# Reading a minibinder interface, mutation by mutation

The starting design is a 74-residue minibinder that lays two helices against its target, an ABC transporter ATPase from a Crocinitomicaceae bacterium (possibly just one domain of it). No experiments stand behind these structures or binding effects; all are computed predictions.

Target sequence: MESDQIIWQQDADLCAENWSAMSDDSRTWVYFANRALSHQEAQGFLEGLEGFLAGWEAHGKRLEASWRLCGNRLLFIAVNESNAPATGCSIDTSVAYLRKCTNGWENPVDWFDRQSNLYKVGEKWCEASNSDFWALRKSHRISDETEVVNVVHQKMESCRRKVVIPFAMSWHAEMW

Starting binder sequence: NDDDELIEYALETLQYFLEEYQFARKYNGGNSRREREAREIMQHVMRRIQEKLRRNGVPPDPELEEIFEEIRRQ

Modelled complex:
């Protein structure tokens, strides 16, 4: 049984060979797992993902796709739509892949978790639900300097940025 | 200028949460817990952004007003 203490793999930040060359107007998706993958799990996951992306098509045309995986938990997928745009059917296929790709694992992963907020106390990563996270902030348990994982990314430029940032620099500090 | 930067920040943030809600609605089944939570977060974020724009005296932006109307319909 793998330890369930792995919240974030601090030094893991991997990307496809073509990630840095993806155009800035690429279409992006952000997925956040309900736990961090071990390094061995990430290797297997990324091998499978690369196989899926290599065959990923819309209307019989290969999609120019890429990926970045941060902390073995935060996944970016990008498509350069200059030649072939992703369609609703192609997006459905990618969601179906992510939903089932770890089903054979001892501890499967749910890539669609949006309620977990990750923050660092000393050298330890912690997680809290949205409601618990805001309670921690209101009680001053989360300070401006607390490192958090920023999951809010909409544009390719944002998907390239550092994802571990101080709370004060995250959008959460301005909104909640 | 500072108004333009805040408007661009608001557009990206609201579009992100609108898309998260739409994703949850499409892929997690109707009226699921994840859909309801995504809606609540999206609407909360809209209120916070509207308050921030008002406090900073930012004039209305047509693109941002369209996103506000879309979120209100949800």
């Amino acid at each position: 049984m793998e330890s369930d203490q792995i919240i974030w793999q601090q030094d893991a930040d991997l990307c496809a060979e073509n990630w840095s060359a993806m155009s800035d107007d690429s279409r992006t998706w952000v997925y956040f797992a309900n736990r961090a993958l071990s390094h061995q799990e990430a290797q297997g996951f990324l091998e499978g993902l690369e196989g899926f992306l290599a065959g990923w098509e819309a209307h019989g045309k290969r999609l120019e796709a890429s990926w970045r995986l941060c902390g073995n938990r935060l996944l970016f997928i990008a498509v350069n739509e200059s030649n072939a745009p992703a369609t609703g059917c192609s997006i459905d296929t990618s969601v179906a892949y992510l939903r089932k790709c770890t089903n054979g694992w001892e501890n499967p992963v749910d890539w669609f978790d949006r309620q977990s907020n990750l923050y660092k106390v000393g050298e330890k990563w912690c997680e809290a639900s949205n409601s618990d996270f805001w309670a921690l902030r209101k009680s001053h348990r989360i300070s401006d300097e607390t490192e958090v994982v920023n999951v809010v990314h909409q544009k390719m430029e944002s998907c390239r940025r550092k994802v571990v940032i101080p709370f004060a620099m995250s959008w959460h500090a301005e909104m909640w | 200028n500072d108004d333009d930067e805040l408007i661009e920040y608001a557009l990206e943030t609201l579009q992100y949460f609108l898309e998260e809600y739409q994703f949850a609605r499409k892929y997690n089944g109707g009226n699921s817990r994840r859909e309801r939570e995504a809606r609540e977060i999206m609407q909360h974020v809209m209120r916070r952004i509207q308050e921030k724009l008002r406090r900073n005296g930012v004039p209305p932006d047509p693109e941002l007003e369209e996103i506000f109307e879309e979120i209100r319909r949800q």

The binder's first helix makes most of the contacts. E12, Q15, Y16 and E19 line a target loop spanning V151 to Q154, and F17 meets target V152 and W171. Further along, E20 pairs with target R114, while F23, K26 and Y27 approach the area around target D92 and V95. The second helix reaches target D110, Q115, W171, E174 and M175.

Each trial mutates the binder and compares the result with the parent sequence, the best design up to that point.

## 1. R34→A and V45→L

Both positions lie in the second helix. R34 forms a salt bridge with target D110, and V45 rests against target W171.

Relative to the parent sequence, the pair is predicted to make a better binder, and both mutations are carried forward. A34 gives up the salt bridge and only grazes target Q115, L45 lies against target E174 and M175, and binder Y9 gains a hydrogen bond to E174. Leucine's longer reach may fill this space better, but neither mutation is tested alone, so the credit cannot be assigned.

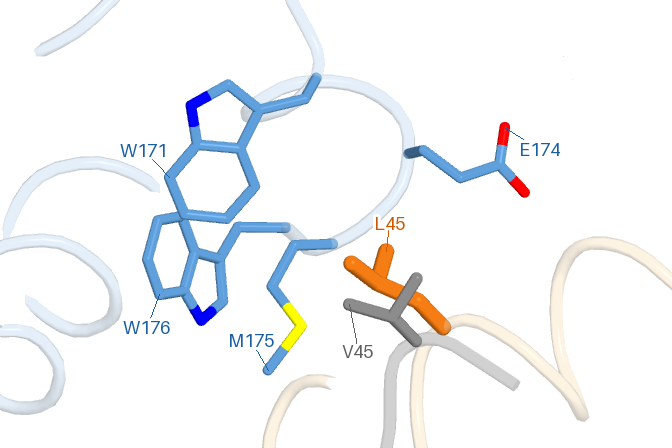
V45→L near target W171, E174 and M175, with the old side chain gray, the new one orange and target residues blue. Only one of the repeated predictions is pictured each time, with dashes for its possible hydrogen bonds; some don't hold up in repeat predictions, and the text doesn't count them.

## 2. E12→Y

In the first helix, E12 lies against target Q154 and hydrogen-bonds to its backbone and to target S158.

The predicted effect on affinity is detrimental, and E12 stays. Tyrosine makes the same hydrogen bonds and spreads across target V152 to K155 and S158, while binder R48 loses contact with target E174. Broader contact need not help: this polar site may prefer a flexible, charged side chain to a bulky ring.

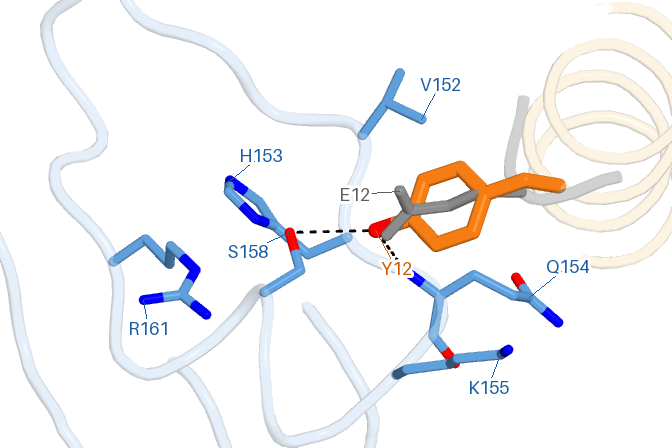
E12→Y beside target V152, H153, Q154, K155 and S158.

## 3. F23→R

The ring of F23, in the first helix, nestles among target Y31, V95 and F112.

There is reason to expect binding that is neither stronger nor weaker, so F23 remains. Arginine still touches Y31 and hydrogen-bonds to the backbone of target V30, but it leaves V95 and F112 and brings its positive charge near target R114. The gains and costs may cancel.

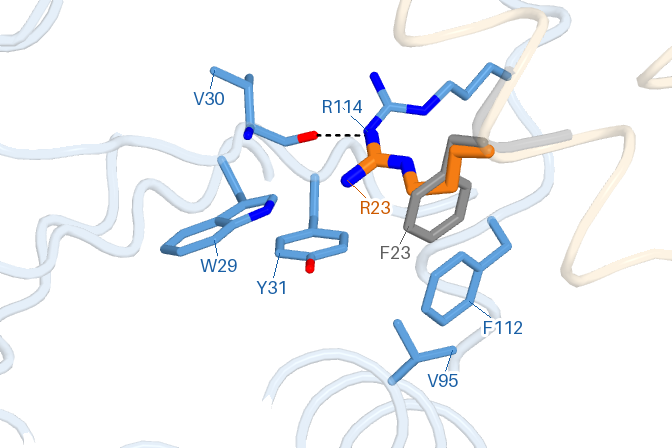
F23→R among target V30, Y31, V95, F112 and R114.

## 4. F23→R and N28→F

The replacement of F23, which contacts target Y31, V95 and F112, now comes with a second first-helix mutation. N28 hydrogen-bonds to target R99.

This variant is modelled as equivalent to the parent sequence and is not kept. R23 sits as in trial 3, F28 exchanges the R99 bond for contact with target F112, and binder E37 gains a hydrogen bond to target Q115. Since F23→R alone is neutral, the added ring seems to offer little in this setting.

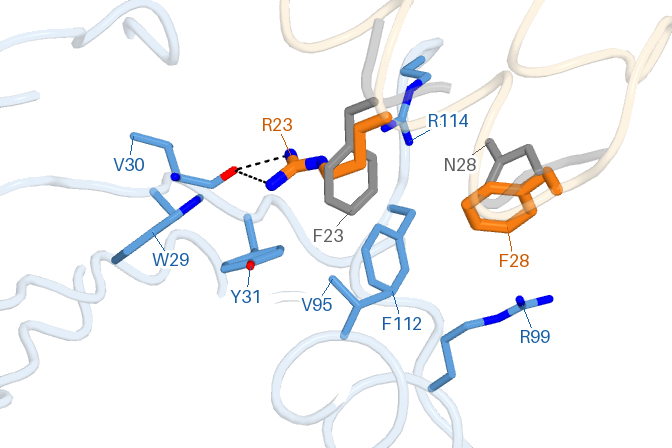
F23→R and N28→F with target V30, Y31, R99, F112 and R114.

## 5. Q15→R

Q15, in the first helix, leans on target Q154.

No effect on affinity is expected, and Q15 is retained. Arginine leans on the same residue, while binder R48 loses touch with target E174. The new charge finds no partner, which probably explains why it adds nothing.

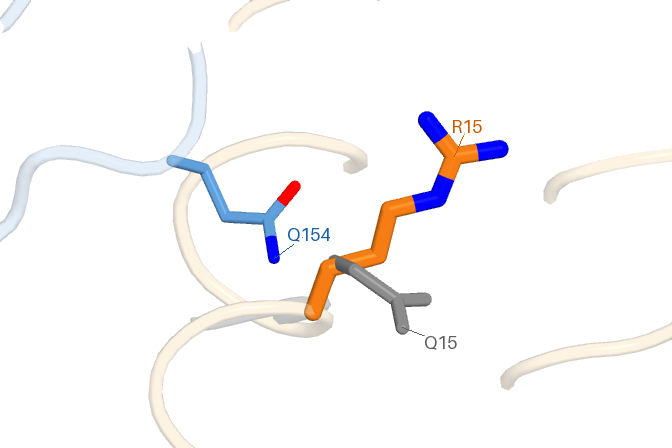
Q15→R next to target Q154.

## 6. F17→D

F17 projects from the first helix onto target V152 and W171.

There is reason to expect far weaker binding, and the mutation is rejected. The variant cannot be placed reliably on the target, so its contacts are unknown. A likely cause is that aspartate removes a large nonpolar surface and puts a charge where shedding water is costly.

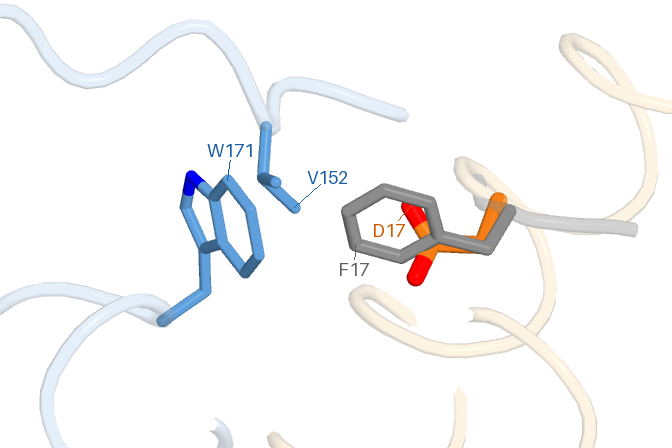
F17→D laid onto the parent's pose, with target V152 and W171.

## 7. E37→Y

E37, in the second helix, touches target Q115.

The mutant is predicted to bind about as well as the parent sequence, which stands. Tyrosine contacts target R114, Q115 and N130 and hydrogen-bonds to N117. Elsewhere, hydrogen bonds from binder Y9 to target E174 and from binder E12 to the target Q154 backbone disappear, perhaps offsetting the gain.

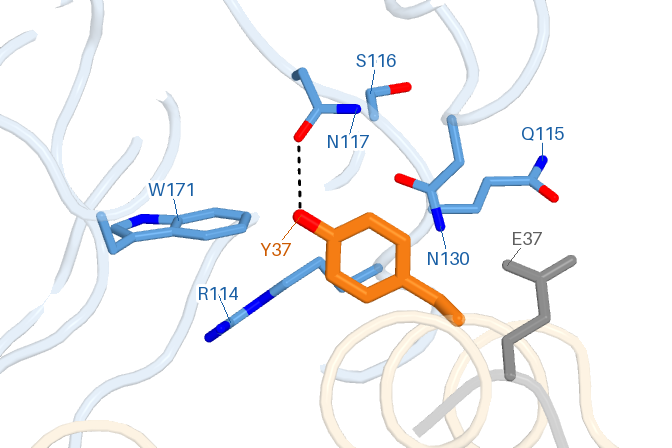
E37→Y near target R114, Q115, N117 and N130.

## 8. N28→L

Here N28, the first-helix residue that hydrogen-bonds to target R99, changes on its own.

The computed effect on affinity is beneficial, and L28 joins the parent sequence. Leucine settles against target F112; the R99 bond goes, as does the one between binder Y9 and target E174. Nonpolar contact may be worth more here than a hydrogen bond that water can replace. Yet phenylalanine also reaches F112 in trial 4 without benefit, so side-chain shape, or the accompanying R23, probably matters too.

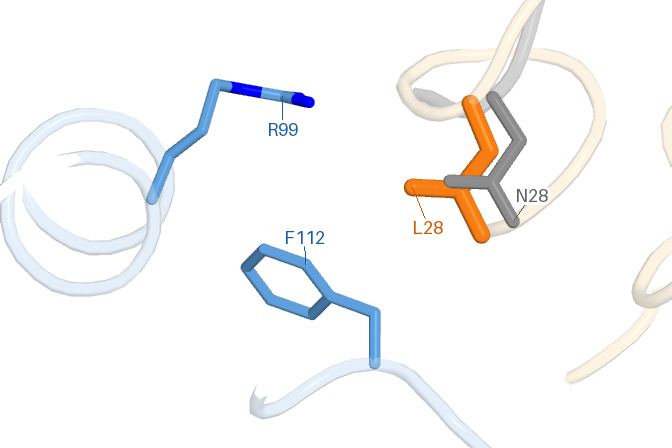
N28→L with target R99 and F112.

## 9. Y27→L

Y27, in the first helix, lies against target D92 and V95. It hydrogen-bonds to D92 and, through its backbone, to target R99.

There is reason to expect much weaker binding, so Y27 stays. Leucine merely brushes V95 and R99. Binder L28 also loses target F112 and binder R33 loses target Q115, although binder Y9 regains its bond to target E174. Tyrosine's ring and hydroxyl together appear to steady this whole end of the interface.

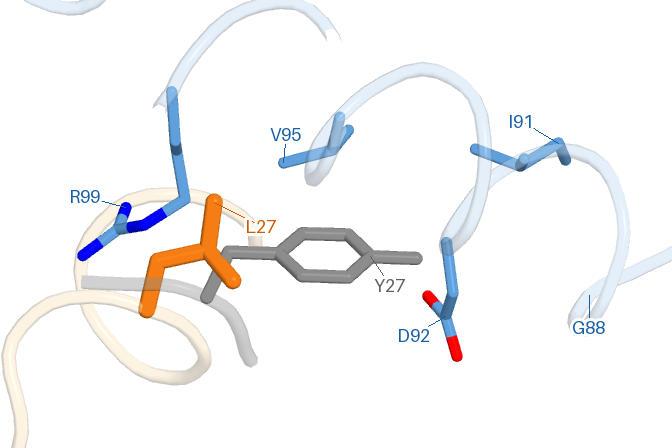
Y27→L facing target I91, D92, V95 and R99.

## 10. I7→R and F23→R

Both sites are in the first helix. I7 has no lasting contact with the target, whereas F23 touches target Y31, V95 and F112.

The prediction is a binder equivalent to the parent sequence, and neither mutation is adopted. R7 stays clear of the target. R23 bonds to the target V30 backbone and contacts Y31 and F112. Binder L28 and R33 pick up target D113, the latter through a salt bridge, and binder Y9 bonds to target E174. These contacts do not explain the lack of gain.

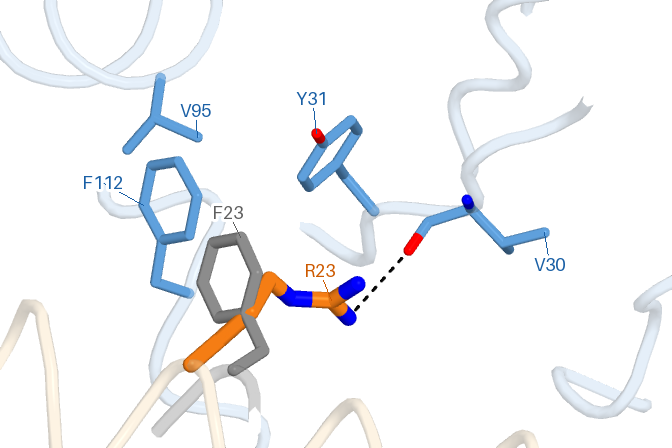
F23→R with target V30, Y31, V95 and F112.

## 11. T13→I and E19→D

In the first helix, T13 only skims target V152 and W171, and E19 hydrogen-bonds to target Q154.

The expected effect on affinity is negligible, leaving the parent sequence unchanged. I13 makes fuller contact with W171, and D19 preserves the Q154 bond. The extra nonpolar contact may be too small to matter, or the mutations may offset each other.

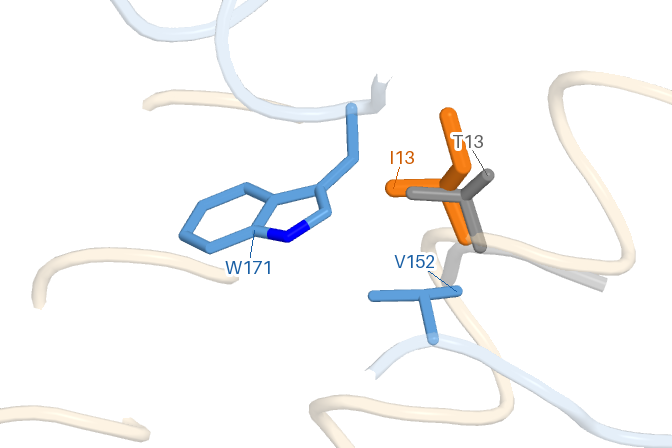
T13→I beside target V152 and W171.

## 12. E19→D

E19, the hydrogen-bond partner of target Q154, is now shortened by itself.

There is reason to expect unchanged binding strength, and E19 is kept. Aspartate has the same charge and still reaches Q154. This result suggests that T13→I is also roughly neutral in trial 11.

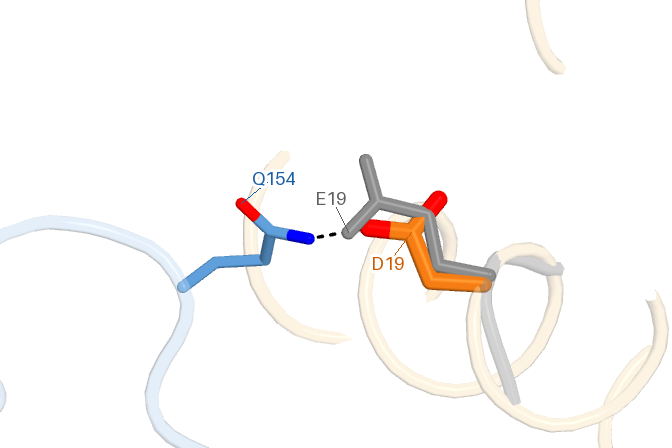
E19→D beside target Q154.

## 13. E8→D

E8, early in the first helix, makes no consistent contact with the target.

Relative to the parent sequence, the mutation yields an equivalent binder in the model and is not carried forward. D8 likewise stays out of contact, so this conservative swap presumably has little to disturb.

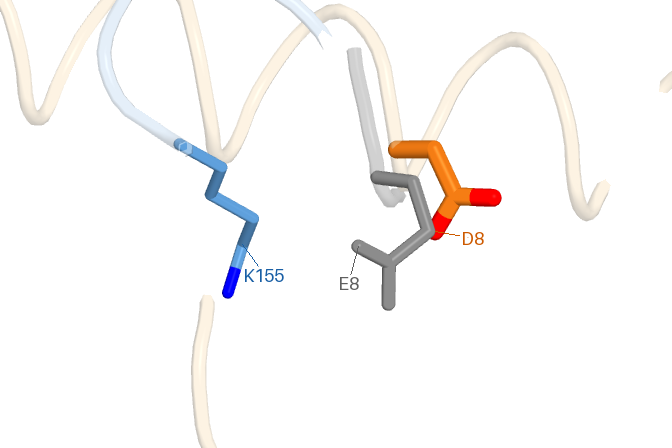
E8→D and target K155.

## 14. Y16→F and R33→E

Y16, in the first helix, contacts target V151 and V152 and hydrogen-bonds to the V151 backbone. R33, in the second, touches target Q115.

No net effect on affinity is predicted, and both original residues remain. F16 loses the hydrogen bond but keeps both valines and adds target V30, while E33 falls out of contact. Binder Y9 and E37 gain hydrogen bonds to target E174 and Q115, respectively. The ring at position 16 may matter more than its hydroxyl, though compensation cannot be excluded.

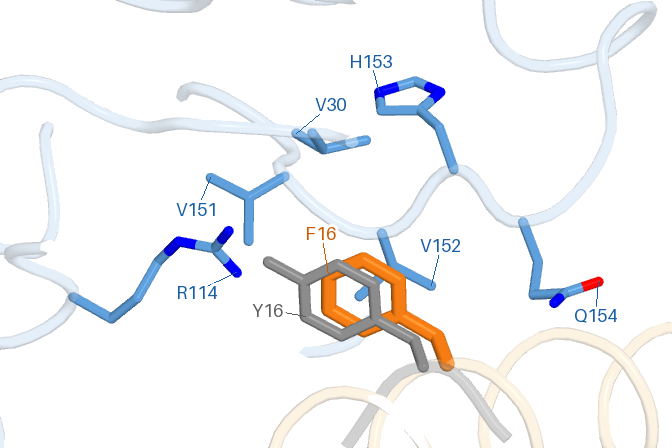
Y16→F among target V30, V151 and V152.

## 15. E20→Q

E20, in the first helix, lies against target R114 and forms a salt bridge with it.

Binding is expected to be neither stronger nor weaker, so E20 stays. Glutamine holds the contact and hydrogen-bonds to R114. A neutral polar partner apparently serves as well as a charged one.

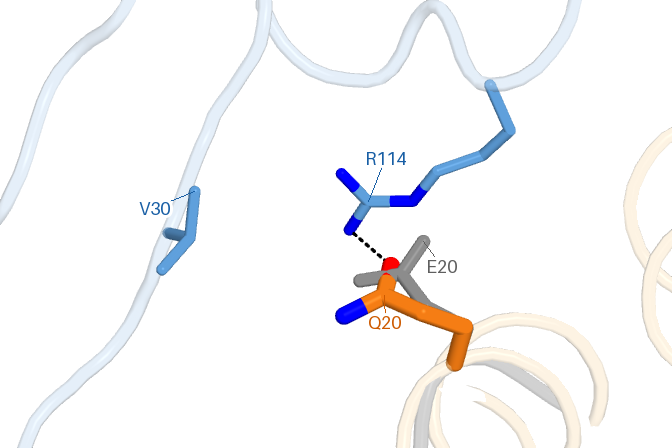
E20→Q with target V30 and R114.

## 16. E19→F

The mutation puts an aromatic ring in place of E19, which hydrogen-bonds to target Q154.

The predicted binder is on a par with the parent sequence and does not replace it. Phenylalanine abandons Q154 and rests on target W29. With glutamate, aspartate and phenylalanine faring alike, position 19 seems permissive.

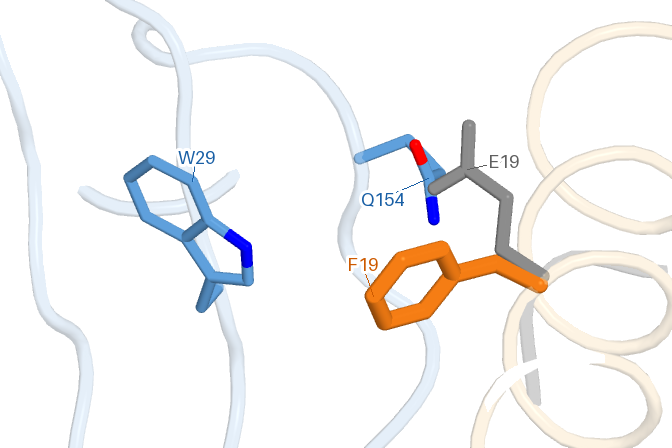
E19→F with target W29 and Q154.

## 17. Y9→R and E12→Y

In the first helix, Y9 rests on target E174. E12 contacts target Q154 and hydrogen-bonds to S158 and the backbones of Q154 and K155.

The modelled effect on affinity is detrimental, and the pair is discarded. R9 forms a salt bridge with E174 and bonds to the target S170 backbone. Y12 covers V152 to K155 and keeps the Q154 and S158 bonds, but not the one to K155. Binder Y16 and I49 lose packing against target V151 and E174, respectively. Trial 2 makes E12→Y the likelier cause; the effect of Y9→R alone is unknown.

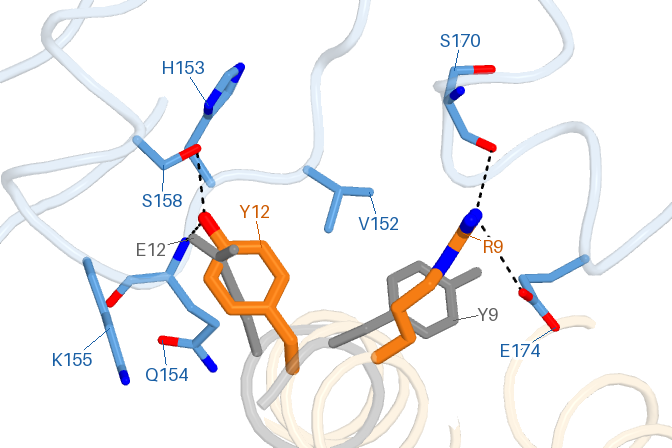
Y9→R and E12→Y with target Q154, K155, S158, S170 and E174.

## The resulting design

The best design comes from trial 8 and carries N28→L, R34→A and V45→L. It is predicted to bind far better than the start, with a confidently modelled interface.

Final binder sequence: NDDDELIEYALETLQYFLEEYQFARKYLGGNSRAEREAREIMQHLMRRIQEKLRRNGVPPDPELEEIFEEIRRQ

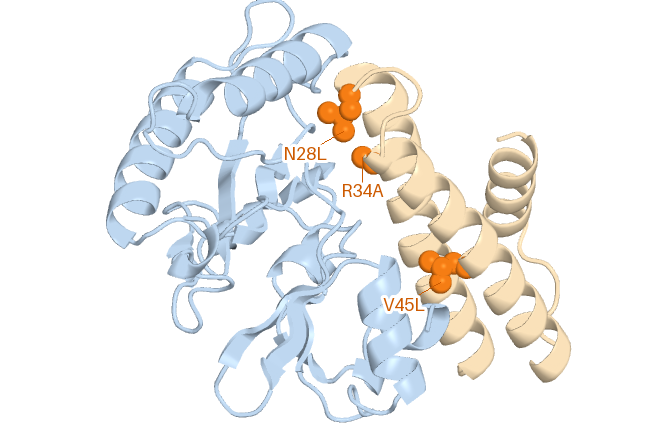
The final complex, with the target pale blue, the binder pale orange and side chains differing from the start as orange spheres.

## What this target wants from a binder

The predictions favor two aromatic anchors on the binder's first helix: F17 against target V152 and W171, and Y27 against target D92 and V95. They also favor glutamate over tyrosine at binder position 12, beside target Q154, K155 and S158, and leucine at 28, against target F112. On the second helix they favor A34 and L45 as a pair, with the leucine joining binder I41, H44, I49 and K52 along target E174 and M175.

Binder positions 15, 19, 20, 23 and 37 tolerate the substitutions tried without predicted gain. The models argue against an acid at 17, trading tyrosine for leucine at 27, and a bulky ring at 12. Added contacts alone are a poor guide to predicted affinity here.